An arginine on a strand of the UPF0033 domain-containing protein stood out in the site covered by this antibody Fv. Two VL loops gathered around it, while VH lay against a neighbouring, largely hydrophobic strand and a helix. The structures and binding effects described here were all computed, not measured.

Target sequence: MSQEQQMDETADRQLDITAETCPMTFVRTRLALDRMQPGEVLQVLMKGEEPRRNVPRTATEQGHTVLEMVELPEGLTRLRLRKGPA

Starting design: VH: EVTLKESGPALVKPTQTLTLTCTFSGFSASASDFQVGWIRQPPGKALEWLANIFDFDFKSYNPSLKNRLTISKDTSKNQVVLTMTNMDPVDTATYYCARMMDSAFAVWGQGTMVTVSS VL: DIQMTQSPSSLSASVGDRVTITCLASEDVYNDLAWYQQKPGKAPKLLIYAASRLQSGVPSRFSGSGSGTDYTLTISSLQPEDFATYYCQQSSFFPITFGGGTKVEIK

Computed backbone of the complex, before any changes:
């Protein structure tokens, strides 16, 4: 089993925003979290410096928890967020 | 082998700013999974989380202390720095830095005792 | 904030005893639960992460179990070096919070 397949099994929802730019990186992430129940895990794949800086910050401001943030090749970042209490 | 070591003043006067440095080895400040935290323990009391810093300078703070804490990373020196303003005798504690892996503090420094007293 | 309540706050036990320490979270922590051992004058040492995963180098007499809000650290046969204070910690939600500790003493 690939590491990516194993990681997918540990997250409740996946989001790929690697093709997005501000504000859609933020908008799509917020929309995904809004559809989730507290305690569920969202895995976000993003590319570039802007989403890497801003997506975890805005998610934390909205009461969610950054569980993991990992640099991947090709300028990618994998972020794992736990949906906070309502 | 991963090691961390805290350094800073042993004695601080009330109202002063505390600056603590965590110097680490066996992993890089630019590691793809970098996460280091600060935890304190008053004498004879339980552990209290203060702050974490991630790769790309993302930070999280204990909200009860957020307006007093600043955490930063110096990649060139393999150091994490914690600054805590307006120290009070109740802040007397041993301060630890630790590497977080798998949502747990896997490796801890030895700790540094900070006494806040006139 | 997630409150972590450990019980008992202290216990006395003999070498060879089975020791059980519980940690009750005020909300589900989704198995992001760690256990630490701390001896006087020393830093905490990680024993268990992810509720039940044994940290490398930790003796197999230590085990973690539980889910939801109720978690347990078990020492199957207490050894002389196991007399220490034990802490649970959740990292599912910020702020990261610790239990109040359980002191294990020689009977």
């Amino acid at each position: 089993m690939s590491q990516e397949q194993q990681m997918d099994e540990t997250a409740d929802r996946q989001l790929d925003i690697t093709a997005e730019t501000c504000p859609m990186t933020f908008v799509r992430t917020r929309l995904a979290l809004d559809r989730m129940q507290p305690g569920e895990v969202l895995q976000v794949l993003m590319k570039g410096e802007e989403p890497r800086r801003n997506v975890p910050r805005t998610a934390t401001e909205q009461g969610h928890t950054v569980l993991e943030m990992v640099e991947l090749p090709e300028g990618l970042t994998r972020l794992r967020l736990r949906k906070g209490p309502a | 082998e991963v090691t961390l070591k805290e350094s800073g003043p042993a004695l601080v006067k009330p109202t002063q700013t505390l600056t603590l440095t965590c110097t680490f080895s066996g992993f890089s400040a630019s590691a793809s999974d970098f996460q280091v935290g600060w935890i304190r323990q008053p004498p004879g009391k339980a552990l209290e989380w203060l702050a974490n810093i991630f790769d790309f300078d993302f930070k999280s703070y204990n909200p009860s202390l957020k307006n007093r804490l600043t955490i930063s990373k110096d990649t060139s020196k393999n150091q994490v720095v914690l600054t805590m303003t307006n120290m009070d005798p109740v802040d007397t504690a041993t301060y630890y830095c630790a590497r977080m892996m798998d949502s747990a503090f896997a490796v801890w420094g030895q700790g540094t005792m900070v006494t806040v007293s006139s | 904030d997630i409150q972590m309540t450990q019980s008992p706050s202290s216990l006395s036990a003999s070498v060879g005893d089975r020791v059980t320490i519980t940690c009750l979270a005020s909300e589900d922590v989704y198995n992001d639960l760690a256990w630490y051992q701390q001896k006087p004058g020393k830093a905490p040492k990680l024993l268990i992460y992810a509720a039940s995963r044994l940290q490398s180098g930790v003796p197999s007499r230590f085990s973690g179990s539980g889910s939801g809000t109720d978690y347990t650290l078990t020492i199957s046969s207490l050894q002389p070096e196991d007399f220490a204070t034990y802490y649970c910690q959740q990292s599912s939600f910020f702020p990261i919070t610790f239990g109040g500790g359980t002191k294990v003493e020689i009977k």

Numbering is sequential along each chain. Binder residues carry VH or VL, and unprefixed residues belong to the target. The arginine, R82, formed a salt bridge with VL D32. Each variant was compared with the reference, the best design up to that point, beginning with the starting design.

VH S103L, in CDR-H3, was expected to hurt. The serine had no steady target contact, and the leucine variant could not be placed reliably on the target, leaving the cause unclear.

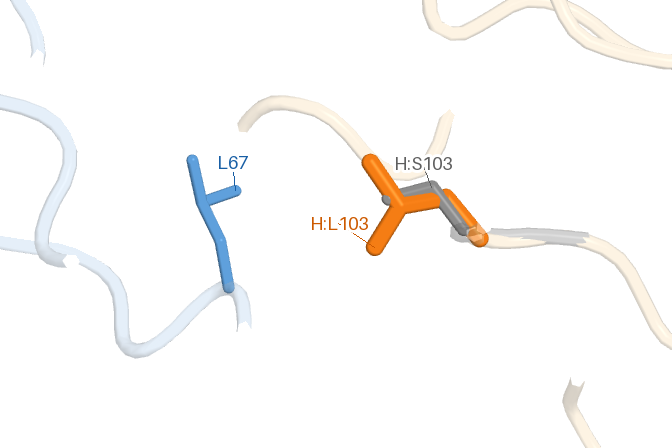
VH S103L near target L67, with the old side chain gray, the new one orange and the target blue. Each close-up shows one of several predicted models, with close polar atoms joined by dashes; only those that persist from model to model count as bonds in the text.

VH F56Y, in CDR-H2, lowered predicted affinity. The phenylalanine lay against R52, M69 and E71, whereas the variant's binding geometry was uncertain. Tyrosine adds only a hydroxyl, so a polar tip on the ring may have been unwelcome here.

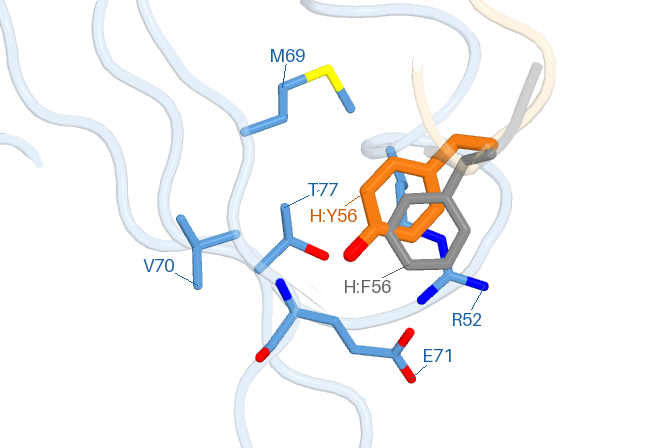
VH F56Y with target R52, M69, V70, E71 and T77.

VH F58L, also in CDR-H2, was inferior by the score. The ring had spanned P56 on the helix and V66 on the strand. Leucine may have been too small to bridge them, though there was no dependable model of the complex to confirm this.

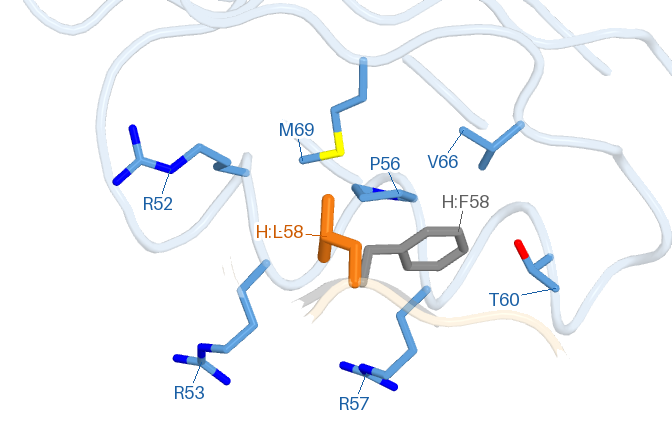
VH F58L, overlaid on the reference pose, with target residues including P56, R57 and V66.

Predicted affinity fell with VL Y30L in CDR-L1. The tyrosine had hydrogen-bonded to the P38 backbone and rested against G39 and R82. The variant's placement was unresolved, but losing a flat aromatic face, a common partner for arginine, was a plausible cost.

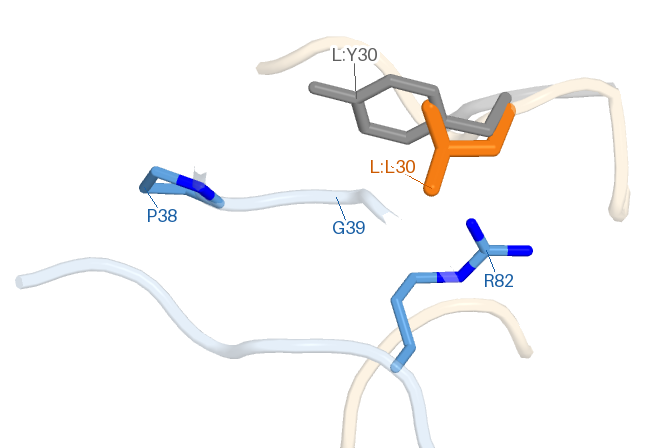
VL Y30L, overlaid on the reference pose, with target P38, G39 and R82.

VL F94D, in CDR-L3, gave much higher predicted affinity and became the reference. Both residues touched T65 and hydrogen-bonded to it through their backbone, so the contacts did not explain the gain. A small polar side chain may simply have suited this spot better than a large hydrophobic ring.

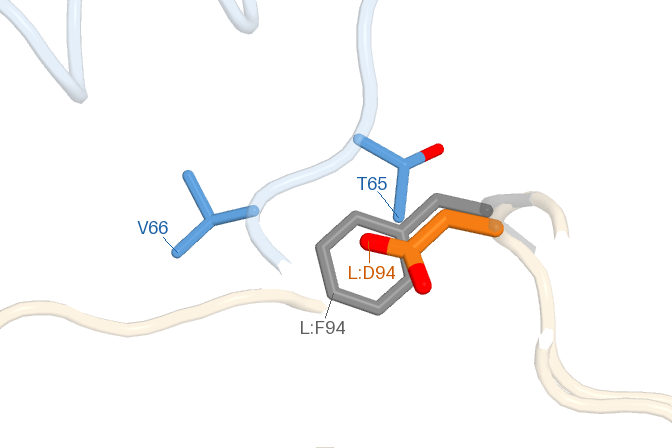
VL F94D beside target T65 and V66.

VH S60V + VH S103L, in CDR-H2 and CDR-H3, was far superior by the score, and both swaps were carried forward. Neither serine had held a steady contact. The valine only grazed T60, while the leucine settled against L67 in a hydrophobic pairing. Elsewhere, VH F58 gained contact with R57, VH F56 lost contact with T77, VL Y30 lost its bond to P38, and VL S92 stopped packing against R82. Neither swap could take the credit alone, especially as VH S103L by itself had been expected to hurt the starting design.

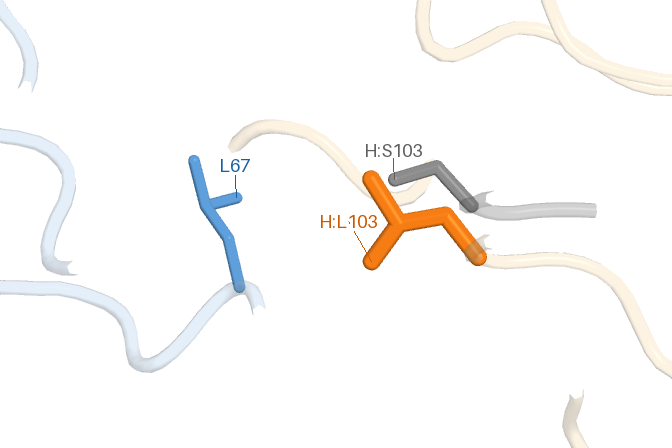
The VH S103L swap of the pair, beside target L67.

VH D55L, in CDR-H2, was expected to help and joined the reference. The aspartate had put a negative charge close to E71, whereas leucine lay along M69, V70 and E71. The gain probably came from relieving that repulsion and covering the strand with a nonpolar side chain of suitable size.

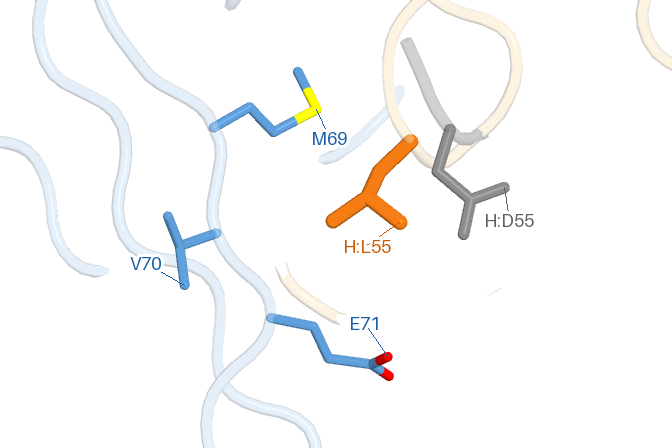
VH D55L with target M69, V70 and E71.

The framework swap VL Y49A left predicted affinity about the same and was not kept. Neither tyrosine nor alanine touched the target consistently, which fitted a position outside the working interface.

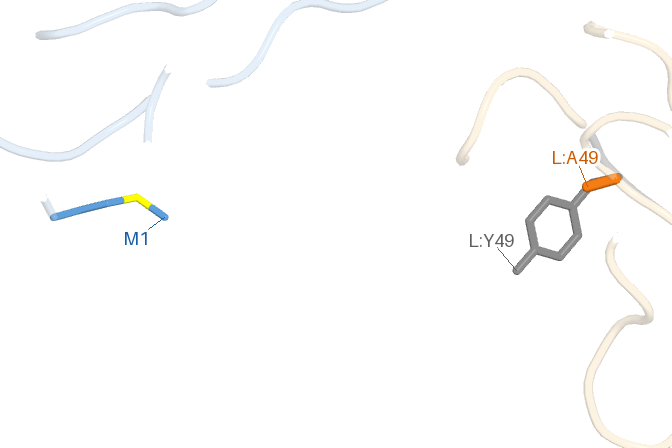
VL Y49A with target M1.

VH S32R, in CDR-H1, was roughly level by the score, so the serine stayed. Both residues touched E71 and shared a backbone-to-backbone hydrogen bond with it. Arginine added a bond to the E71 backbone but brought its positive charge near R78, and the two effects may have cancelled.

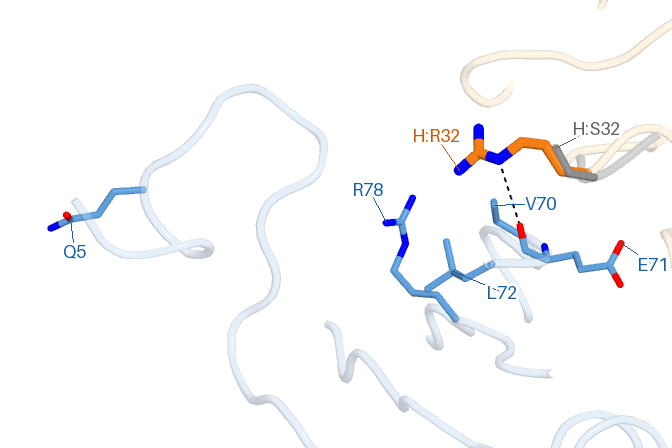
VH S32R with target residues including E71, L72 and R78.

VL F93M, in CDR-L3, was expected to make little difference, and the reference stood. Phenylalanine covered G39, R82, G84 and P85, while methionine held on to R82 and P85. A flexible hydrophobic chain apparently did the job without the glycine contacts.

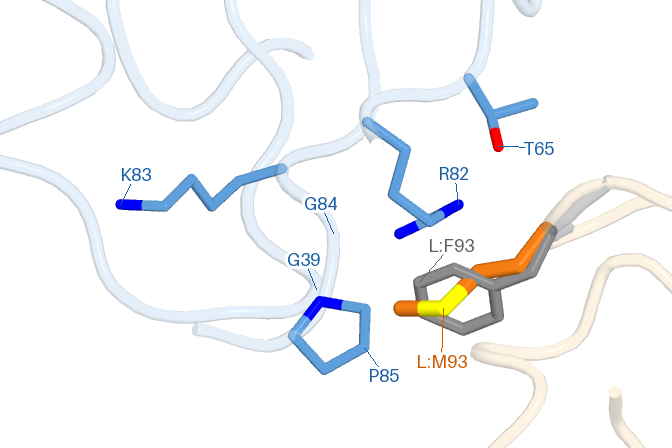
VL F93M with target residues including G39, R82, G84 and P85.

With VH L55W + VL Y30E, predicted affinity was much lower, and neither swap was kept. The pair replaced the leucine on M69, V70 and E71 with a bulky ring, and the tyrosine on G39 and R82 with an acid. No trustworthy arrangement of the complex emerged, and this variant could not show how the loss divided between them.

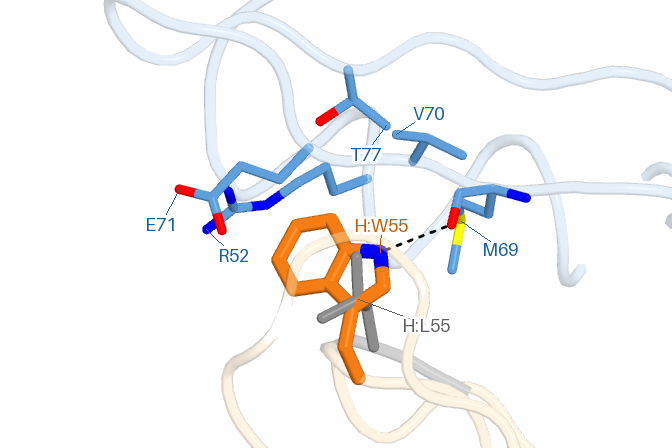
The VH L55W swap of the pair, with target residues including M69, V70 and E71.

VH L55W alone was far inferior by the score. Tryptophan still touched V70 and E71, but traded packing against M69 for a hydrogen bond to its backbone. Meanwhile VH S32 lost its backbone pairing with E71, and VH F56 lost contact with the same residue. The large indole seemed to pry its neighbours off the strand. This swap was enough for a large loss, so the effect of VL Y30E remained unknown.

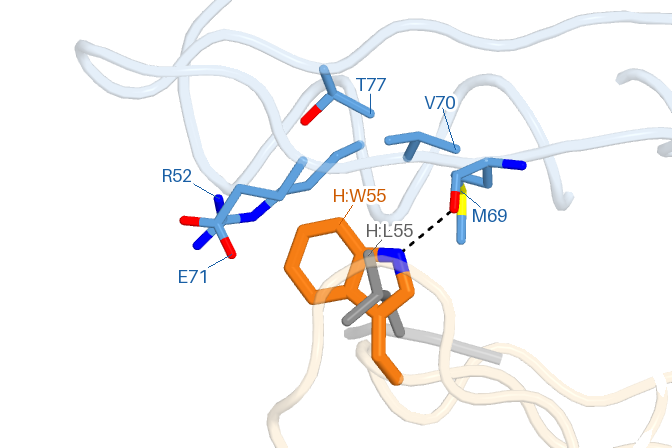
VH L55W with target R52, M69, V70, E71 and T77.

VL S92N, in CDR-L3, was expected to hurt badly. Serine had hydrogen-bonded to R82 through both backbone and side chain. Asparagine kept a side-chain bond and pressed against R82, but the backbone bond disappeared. VL F93 also lost G39, although VL Y30 regained its bond to P38. The longer side chain probably disturbed a close fit around the arginine.

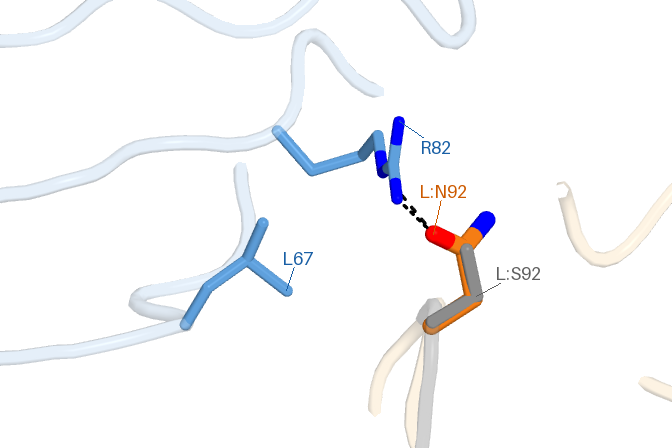
VL S92N with target L67 and R82.

VL F93R lowered predicted affinity. Of the ring's contacts with G39, R82, G84 and P85, arginine retained only P85, and the adjacent VL D94 no longer packed against T65. A charged side chain was presumably a poor substitute for nonpolar surface, particularly beside the positive R82.

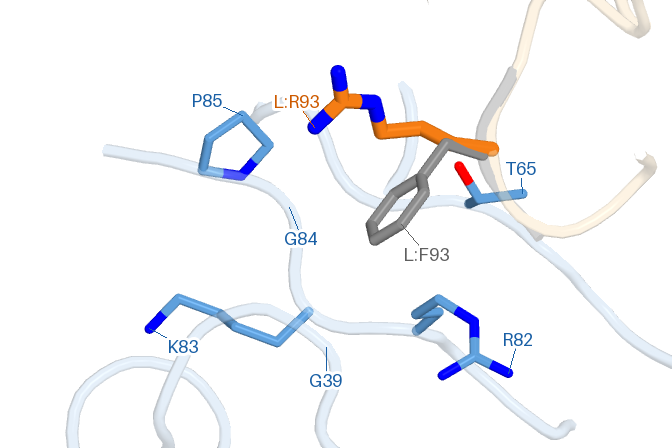
VL F93R with target residues including T65, R82 and P85.

For VH F56W, predicted affinity was essentially unchanged, and phenylalanine was retained. Tryptophan met the same partners, R52, M69 and E71. Since a larger ring fitted, the earlier trouble with tyrosine more likely came from its hydroxyl than its size.

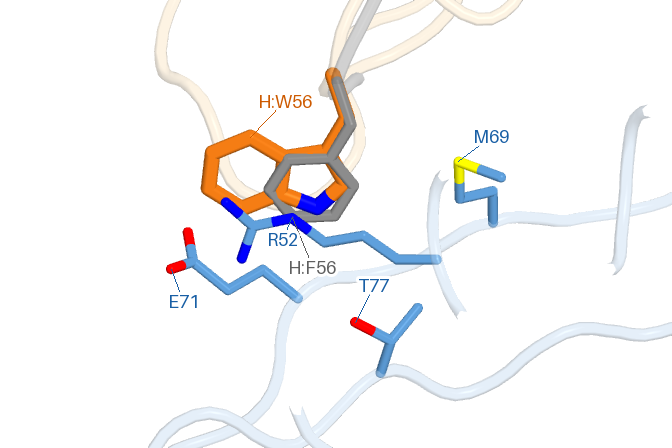
VH F56W with target R52, M69, E71 and T77.

VH L103Y was inferior by the score. Tyrosine preserved the leucine's contact with L67 and added a hydrogen bond to R80, so the contacts offered no reason for the decline. In general, a new hydrogen bond need not repay the cost of pulling its partners away from water.

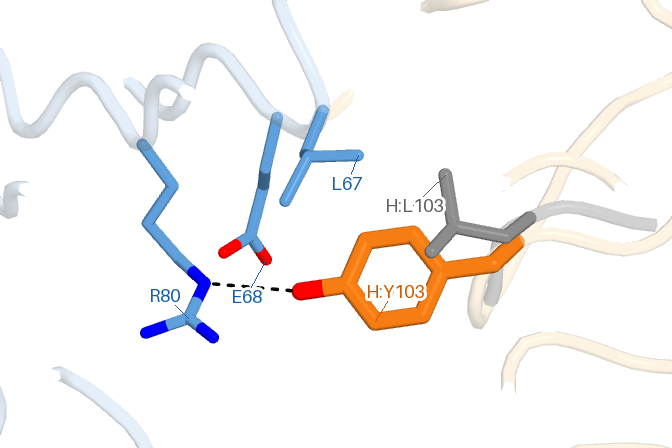
VH L103Y with target L67, E68 and R80.

VL F93H was expected to hurt. Histidine stayed against R82 but gave up the phenylalanine's contacts with G39, G84 and P85. Taken with the methionine and arginine variants, this suggested that hydrophobic reach across both R82 and P85 mattered more than having a ring.

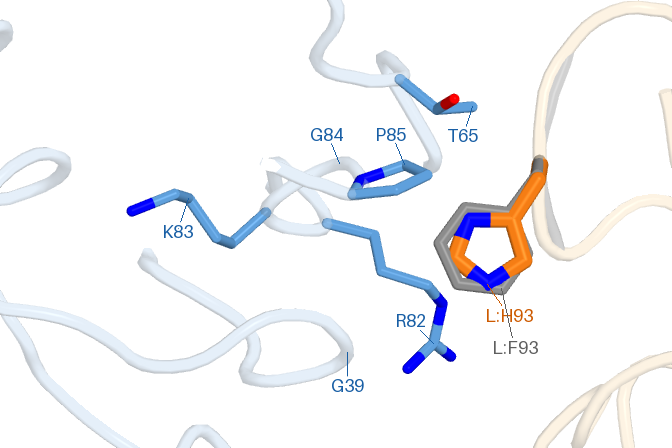
VL F93H with target residues including G39, R82, G84 and P85.

VL D94N came out about even by the score, so the aspartate remained. Asparagine kept the backbone hydrogen bond to T65 without packing against it, and VL F93 lost contact with G39. The neutral amide's similar showing implied that the earlier gain here owed little to negative charge.

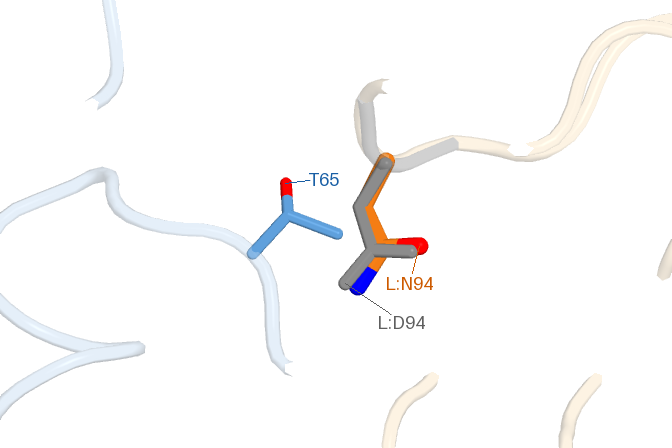
VL D94N beside target T65.

The best design overall was VH D55L + VH S60V + VH S103L + VL F94D. Its predicted affinity was far higher than that of the starting design, and its interface was modelled with confidence.

Final design: VH: EVTLKESGPALVKPTQTLTLTCTFSGFSASASDFQVGWIRQPPGKALEWLANIFLFDFKVYNPSLKNRLTISKDTSKNQVVLTMTNMDPVDTATYYCARMMDLAFAVWGQGTMVTVSS VL: DIQMTQSPSSLSASVGDRVTITCLASEDVYNDLAWYQQKPGKAPKLLIYAASRLQSGVPSRFSGSGSGTDYTLTISSLQPEDFATYYCQQSSFDPITFGGGTKVEIK

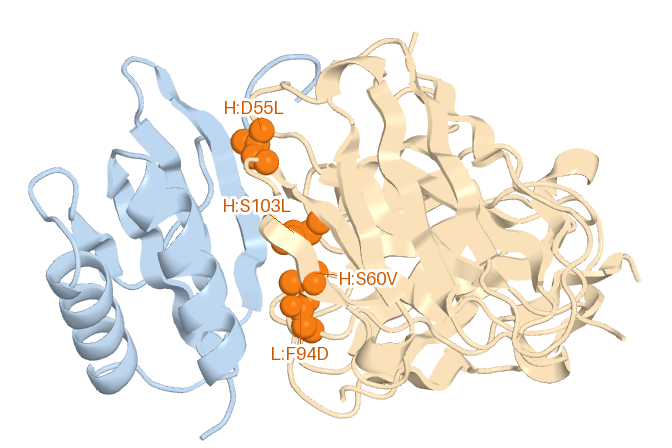
The whole final complex, with the target pale blue, the binder pale orange and the side chains changed from the start as orange spheres.

Around target R82, the predictions favored a snug VL cradle: the aromatic VL Y30, a small VL S92 bonding through backbone and side chain, and a hydrophobic phenylalanine or methionine at VL 93. Next to T65, they preferred a small polar residue at VL 94, either aspartate or asparagine. Salt bridges from VL D32 to R82 and from VL R53 to D8 appeared in the final model but were never tested by a swap.

Along the strand from V66 to E71 and the adjoining helix, they favored hydrophobic VH side chains of matched size: leucine at VH 55, phenylalanine or tryptophan at VH 56, and phenylalanine at VH 58, alongside the unvaried VH F54. Leucine at VH 103 covered L67, though its support came only in combination with VH V60 and with VL D94 already present. VH 32 accepted serine or arginine, both keeping the backbone pairing with E71.

The choices to avoid, by these predictions, were aspartate or tryptophan at VH 55, tyrosine at VH 56 or VH 103, leucine in place of the rings at VH 58 and VL 30, asparagine at VL 92, arginine or histidine at VL 93, and phenylalanine at VL 94. The favored designs added nonpolar cover to the strand while preserving the binder's backbone hydrogen bonds to E71 and R82.